# Substitutions in a nanobody against a Streptomyces response regulator

A binder at this site must cover nonpolar side chains while accommodating the charges around them. The target, a response regulator transcription factor from an unclassified Streptomyces, presents a mostly helical surface where methionine, valine and tyrosine lie among glutamate, lysine and arginine. The binder is a 117-residue nanobody. All structures and binding outcomes here are computed, not measured.

Target sequence: MDLENGGSGQGGEQFVSMLTPRERQVLNGIKEGYSNRMVGRVLGISECTVKVHLHSIFIKLGATSRTEAVVAGIRSGCISLH

Starting nanobody: QVQLQESGGGLVQAGGSLRLSCKASGIILSKYVMTWYRQAPGKERELVALISPNNMTYTVDSVKGRFTISRDNVQNTVYLEMNNLKPEDTAVYYCNALNLVIGLKYWGQGTQVTVSS

Structure prediction before any mutation:
């Protein structure tokens, strides 16, 4: 049930480098349904800092919503569907 | 082989208390975001409380002040202490472990909590 075919067999590795490690953690939290506040608590950063990371993620992935960002992140291989 | 095993559920009268345990094998709990979820009949599964690797906790408003999450790293176990239980707390409670860096997660099988009025 894995739809994460975002590119060629090597494309996933390249797309992972688009997001910083912290941005990947934030996006994984969003994928799990965490609010910005919850992501902040889990990572030990402010909700404001989480919003800054989300803005950068949206730009890098060409997304306009949290759902679109998660889908784009999975399709590009930046995060896994699991 | 990763396993999460919940225990401590049961039938309790309203106003009573229970302590749920989630013992892990195959992972070191202190490296995971550990979360308790619950699912009542006919409802969506909902987050109840979590504890992060750096010991930060979060508890949803509906149970704040009544439920406390904690971790014992020696026993590799996470607890949910539930006080002043209400019939609305009746649900199957699930333990979840999430590695936020790689996005992998594990689920327990669940333990039933039933609060009678």
């Amino acid at each position: 049930m894995d739809l994460e075919n975002g590119g060629s067999g090597q494309g996933g590795e390249q797309f992972v480098s688009m997001l910083t490690p912290r941005e990947r953690q934030v996006l994984n939290g969003i994928k799990e349904g965490y609010s910005n506040r919850m992501v902040g608590r889990v990572l030990g950063i402010s909700e404001c800092t989480v919003k800054v990371h989300l803005h950068s993620i949206f730009i890098k992935l060409g997304a306009t919503s949290r759902t679109e960002a998660v889908v784009a992140g999975i399709r590009s291989g930046c995060i896994s569907l699991h | 082989q990763v396993q999460l095993q919940e225990s401590g559920g049961g039938l309790v009268q309203a106003g009573g208390s229970l302590r749920l345990s989630c013992k892990a094998s195959g992972i070191i709990l202190s490296k995971y975001v550990m979360t308790w979820y619950r699912q009542a009949p006919g409802k969506e599964r909902e987050l109840v409380a979590l504890i992060s690797p750096n010991n930060m906790t979060y508890t949803v408003d509906s149970v704040k002040g009544r439920f406390t999450i904690s971790r014992d790293n020696v026993q590799n176990t996470v607890y949910l202490e539930m006080n002043n239980l209400k019939p609305e707390d009746t649900a199957v409670y699930y333990c979840n472990a999430l590695n936020l860096v790689i996005g992998l997660k594990y689920w327990g099988q669940g333990t039933q909590v039933t609060v009678s009025s």

Numbering is sequential along each chain. Initially, binder V33, L50 and S52 gather around target V42, while binder L47 and Y58 cover target M38. The binder's third loop, CDR3, reaches target Q25, N28, E32, Y34 and L43. Each variant is built from, and compared with, the best design so far, called the incumbent.

1. With G103S+K105S, the binder is expected to bind less tightly. In CDR3, G103 grazes target N28, K31 and H82, and K105 forms a salt bridge with target E32. Serine cannot pair charges, but the variant has no reliable bound structure, so neither substitution can be singled out.

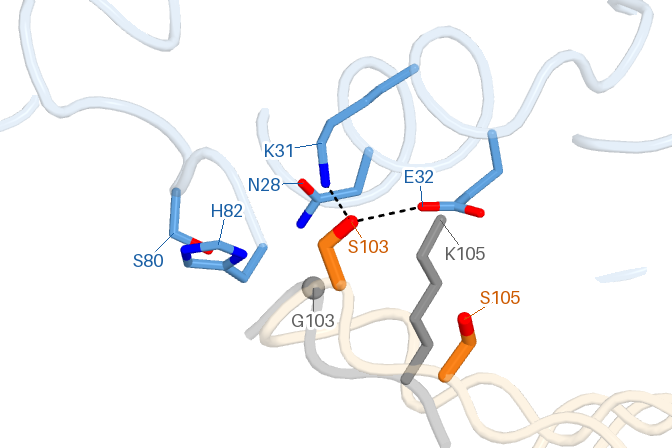
G103S+K105S near target N28, K31 and E32, with old side chains gray, new ones orange and target residues blue. These views use one predicted model apiece and draw its polar contacts as dashes; the text goes by what most predictions agree on, which may be fewer bonds.

2. If the binder is given S52N+I102L, it will likely bind the target worse. S52 in CDR2 rests against target V42, while I102 in CDR3 skims target N28 and S80. The larger asparagine may fit poorly against the valine, although the new contacts are uncertain.

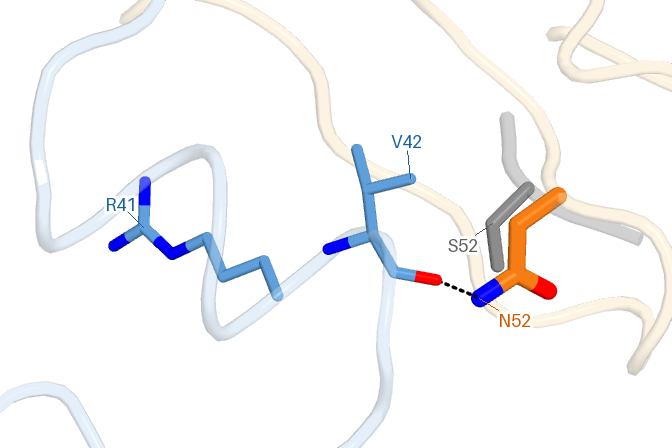
S52N beside target R41 and V42.

3. In the Y58D+L98G variant, predicted binding is weaker than in the incumbent. Y58 in CDR2 covers target M38, and L98 in CDR3 lies against target E32 and Y34. Both substitutions remove nonpolar surface, a plausible cost, though no dependable pose confirms it.

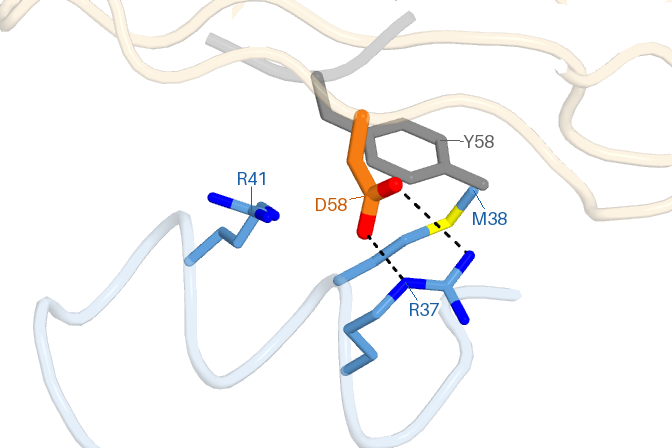
Y58D with target R37, M38 and R41.

4. With Y58R+L100V, the binder is expected to bind far less tightly. L100 in CDR3 nestles among target Q25, N28 and L43, with a backbone hydrogen bond to N28. Valine has less reach, and R58 would bring positive charge toward target R37 and R41. Either might explain why the variant cannot be placed reliably.

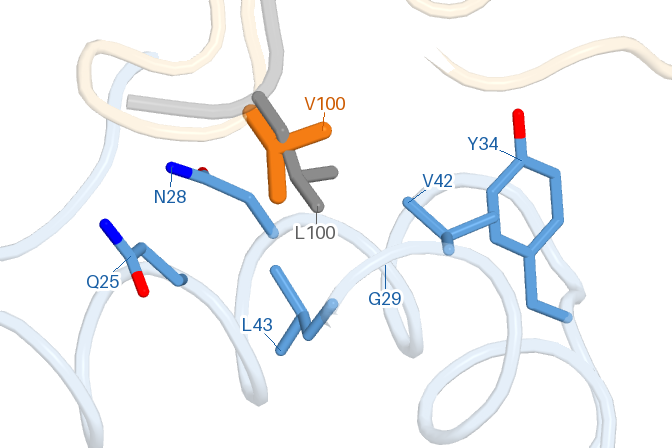
L100V among target Q25, N28, Y34 and L43.

5. Given M56L+L98V+V101A+K105S, the binder will likely bind the target better. Binder L56 and A101 ease away from target R41 and Q25, respectively; V98 keeps target E32 but leaves Y34; and S105 gives up the salt bridge. Elsewhere, binder L47 and L100 gain target Y34, L100 leaves target L43, and the G103 backbone hydrogen-bonds to target K31. Smaller side chains may let CDR3 settle differently. All four substitutions enter the incumbent.

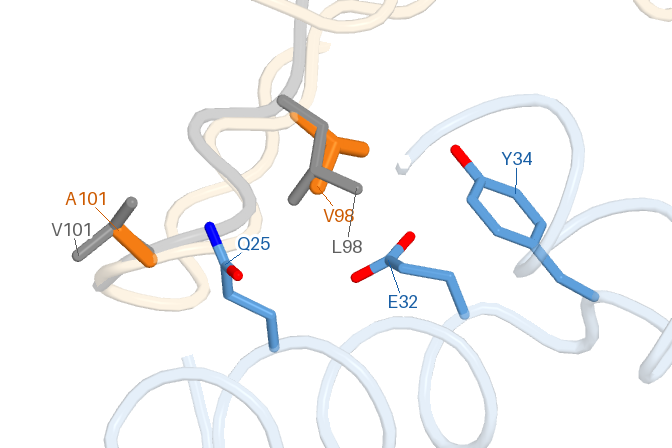
V101A and L98V with target Q25, E32 and Y34.

6. In the L104I+S105R variant, modelled binding is stronger than in the incumbent. Binder position 104 only brushes target H82, before and after. R105 restores the salt bridge to target E32, which probably outweighs its nearness to the positive target K31, although the substitutions are not tested separately. Both are carried forward.

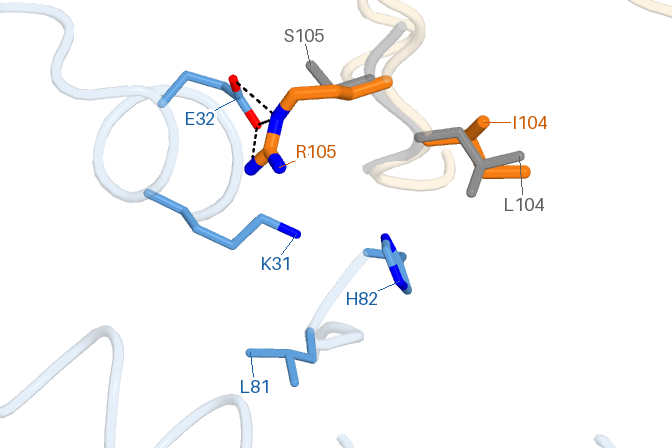
S105R and L104I near target K31, E32 and H82.

7. With S52E+T57W+A101K+I102Q, much looser binding is expected. In the incumbent, S52 meets target V42, the T57 backbone hydrogen-bonds to target R41, and A101 and I102 make only glancing contact. Added bulk and charge in both loops leave no credible pose and no identifiable single cause.

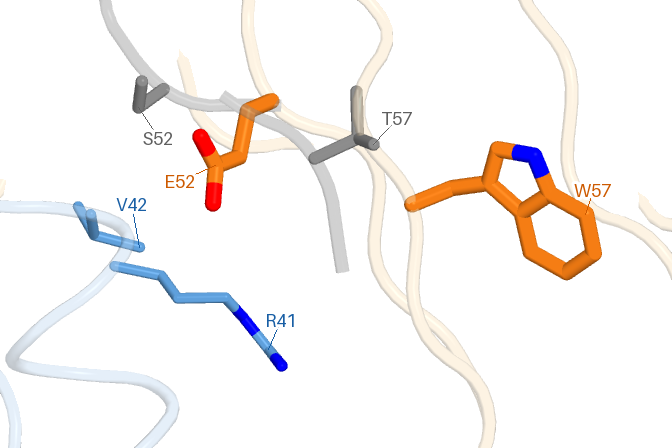
S52E and T57W beside target R41 and V42.

8. If the binder receives T57D+G103Y, it will likely bind far worse. D57 keeps the backbone hydrogen bond to target R41 and adds a salt bridge. Y103 presses against target N28, K31, E32 and H82 and hydrogen-bonds to E32. These gains do not explain the result; perhaps the loop needs a backbone shape that glycine adopts most easily.

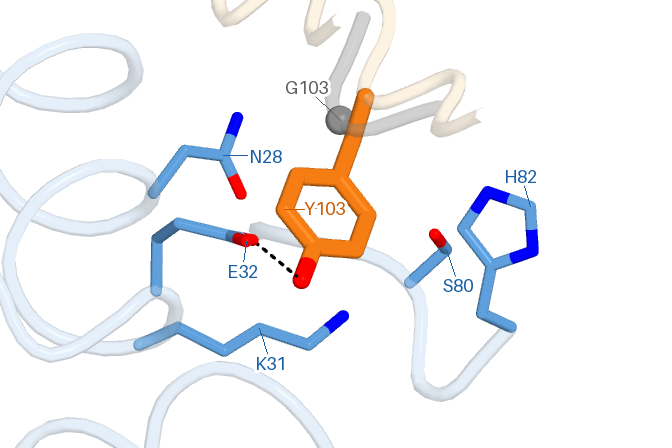
G103Y among target N28, K31, E32 and H82.

9. In the T35K+I102K variant, predicted binding is far weaker than in the incumbent. T35 in CDR1 lightly touches target Y34, as I102 does target N28 and S80. Lysine is costly to shield from water, which may matter beside the tyrosine, but the variant's placement is unresolved.

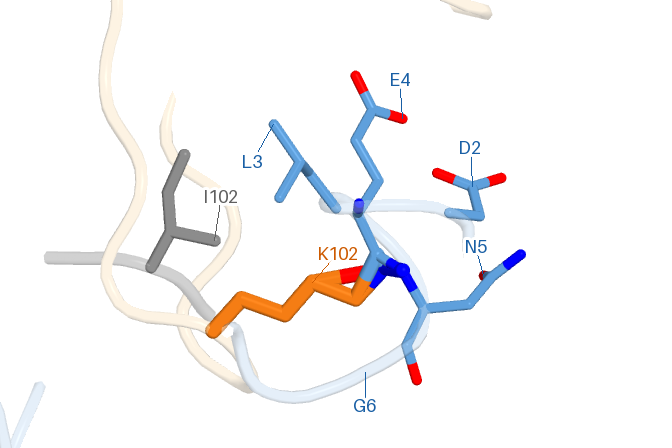
I102K with target residues D2 through G6.

10. With T35I+A101M, the binder is expected to hold far less tightly. T35 sits at the edge of target Y34, and A101 skirts target R24, Q25 and N28. Larger side chains may crowd these margins even when uncharged, though no trustworthy structure shows this.

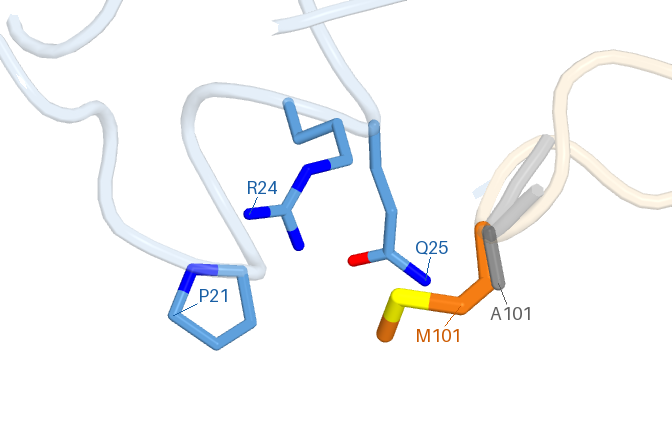
A101M near target P21, R24 and Q25.

11. Given S52L+L100V, the binder will likely bind much worse. S52 adjoins target V42, and the incumbent's L100 now spans target Q25, N28, Y34 and V42. The new contacts are uncertain. Another large loss involving L100V suggests that leucine's reach matters, though a second substitution again accompanies it.

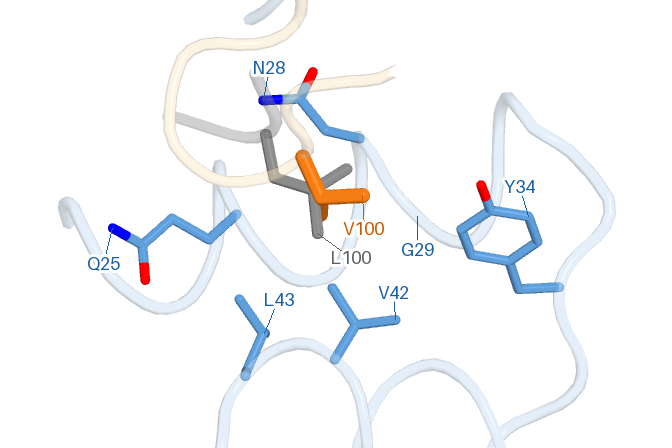
L100V with target Q25, N28, Y34 and V42.

12. In the Y58L+A101R variant, computed binding is weaker than in the incumbent. L58 still covers target M38 and also meets R41, while R101, like alanine, only grazes target R24, Q25 and N28. The contacts offer no clear explanation; losing the aromatic ring or adding positive charge near target R24 could contribute.

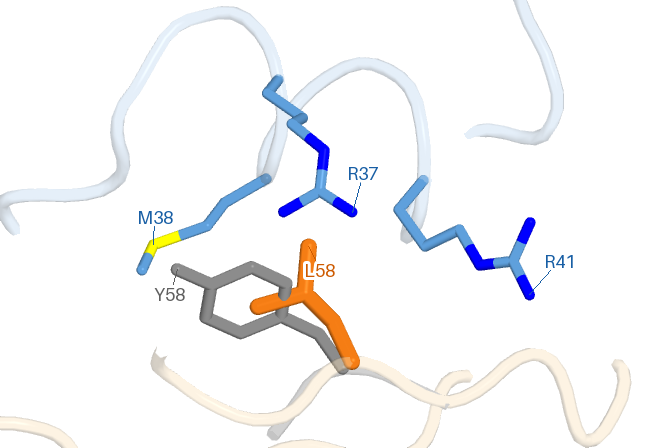
Y58L beside target R37, M38 and R41.

13. With Y58F+G103N+I104V+R105L, the binder is expected to bind far less tightly. The ring over target M38 loses its hydroxyl, the residue near target H82 shrinks, and leucine cannot form the salt bridge to target E32. Replacing G103 may also strain CDR3, but no convincing pose emerges to separate these effects.

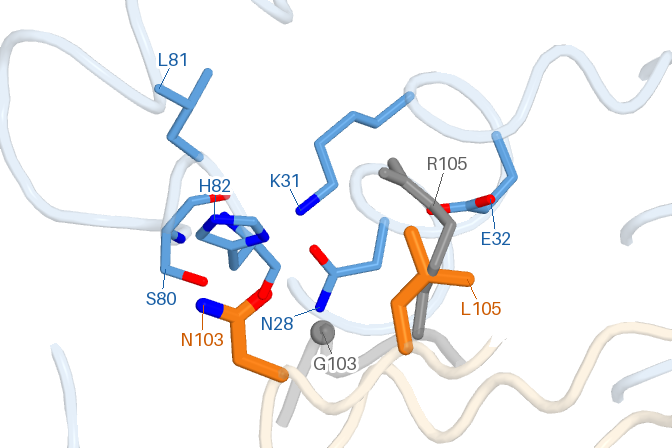
G103N and R105L, laid onto the earlier design's pose, near target N28, K31 and E32.

14. If the binder is given Y58W+G103V, it will likely bind far worse. Tryptophan enlarges the ring that covers target M38, and branched valine restricts the backbone where glycine passes target N28 and K31. Crowding or strain is plausible, although the bound arrangement is unclear.

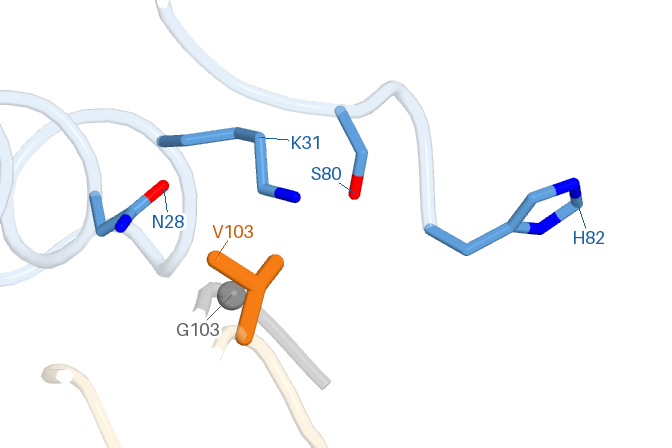
G103V near target N28, K31, S80 and H82.

15. In the L29F+R105K variant, predicted binding is stronger than in the incumbent. K105 keeps the salt bridge to target E32 without arginine's close approach to target K31, although binder framework K64 now nears the like-charged target R37. Position 29 in CDR1 makes no lasting target contact with either residue, so any effect there is presumably indirect. Credit cannot be divided, and both substitutions are kept.

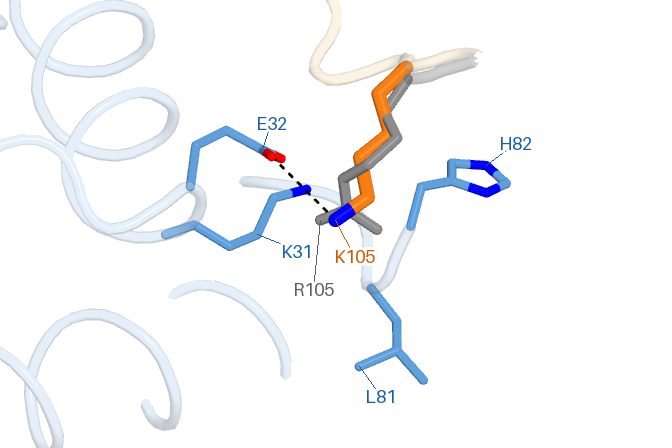
R105K beside target K31 and E32.

16. With T57E+K105R, the binder is expected to bind about as tightly. E57 retains the hydrogen bond to target R41, which uses the binder's backbone, and R105 retains the salt bridge to target E32. The preserved contacts fit the similar outcome, and the incumbent stays.

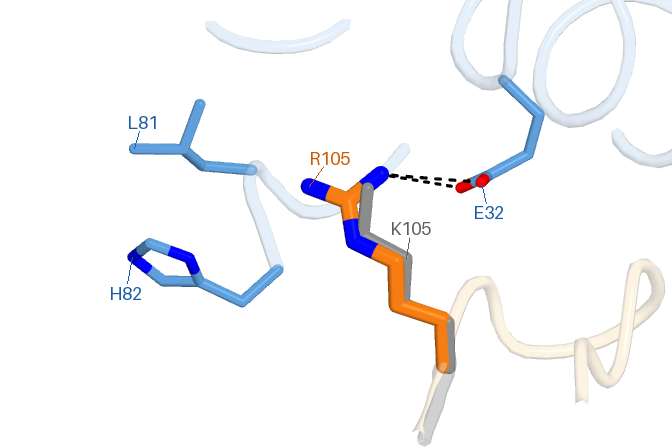
K105R with target E32, L81 and H82.

17. Given S52R+L100F+I102V+K105G, the binder will likely bind far worse. R52 hydrogen-bonds to the backbone of target R41, F100 additionally reaches target G29, V39 and L43, and V102 remains peripheral. However, G105 loses the salt bridge and the pose shifts, separating binder L50 from target Y34 and Y58 from target M38, and breaking the T57 hydrogen bond. The larger residues may gain their contacts by displacing CDR2.

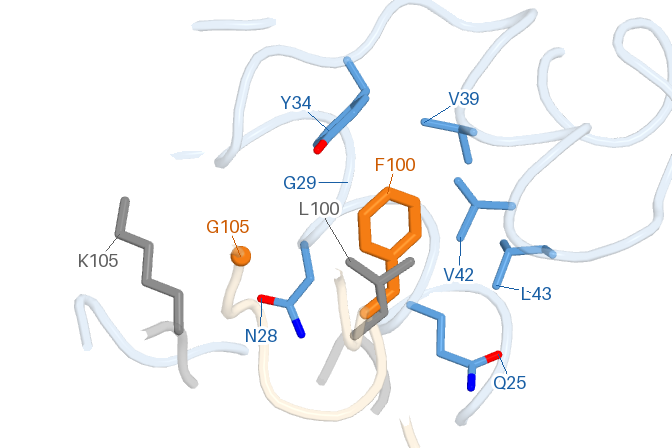
L100F and K105G with target Q25, N28, Y34, V39 and V42.

18. In the A101W+G103N variant, modelled binding is far weaker than in the incumbent. W101 lies against target Q25, which binder L100 leaves while gaining target G29. N103 meets target N28 and hydrogen-bonds to target S80, but lacks glycine's backbone bond to target K31. The new contacts seem a poor exchange for the loop's previous fit.

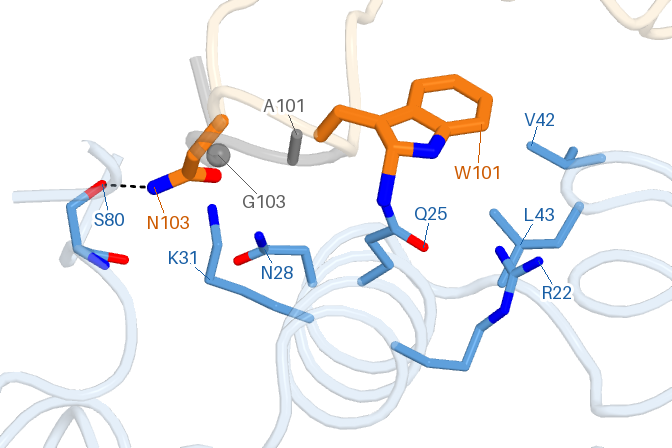
G103N and A101W near target Q25, N28, K31 and S80.

19. With L56Q+Y58I+L100Q+G103H, the binder is expected to bind far less tightly. L56 is marginal, but Y58 covers target M38 and R41, L100 lies against target Y34 and V42, and G103 bonds to target K31. Burying polar glutamine in leucine's place may be costly, as may losing the ring and the glycine; the resulting pose is too uncertain to tell.

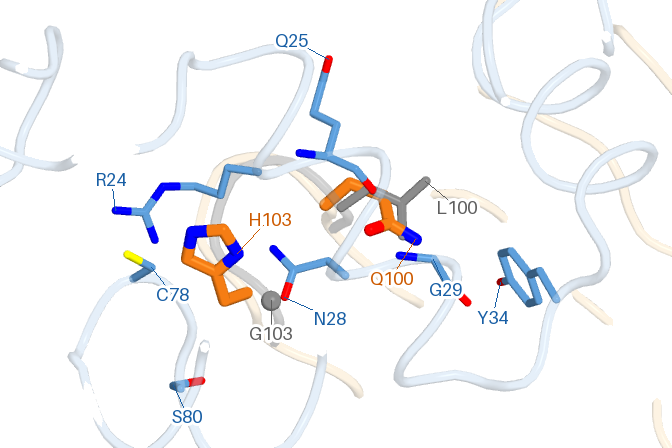
L100Q and G103H, laid onto the earlier design's pose, near target Q25, N28, Y34 and S80.

The best design is variant 15, which carries L29F+M56L+L98V+V101A+L104I, with position 105 back at lysine. It is predicted to bind far better than the starting nanobody, and its interface is modelled with confidence.

Final nanobody: QVQLQESGGGLVQAGGSLRLSCKASGIIFSKYVMTWYRQAPGKERELVALISPNNLTYTVDSVKGRFTISRDNVQNTVYLEMNNLKPEDTAVYYCNAVNLAIGIKYWGQGTQVTVSS

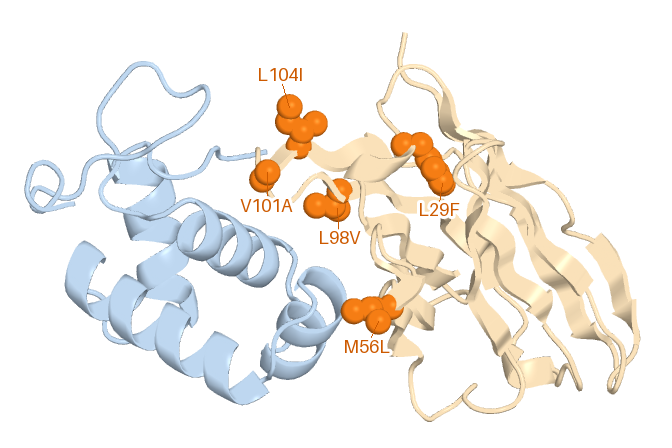
The final complex, with the target pale blue, the binder pale orange and side chains that differ from the start as orange spheres.

The predictions favor a binder that covers target Y34, M38 and V42 without crowding them. Binder V33, L47, L50 and a small S52 supply this cover, together with tyrosine at 58 and leucine at 100. Backbone hydrogen bonds run from binder 57 to target R41, from 100 to target N28 and, less consistently, from glycine 103 to target K31. Compact residues suit binder positions 98 and 101. Lysine or arginine at 105 complements target E32, although one improved variant does without that salt bridge.

The predictions disfavor replacing binder S52, Y58, L100, I102 or G103, or enlarging T35 or A101, though all these substitutions are tested only in combination. Extra contacts alone do not ensure tighter predicted binding, and this surface appears to prefer side chains that let CDR2 and CDR3 sit against it together.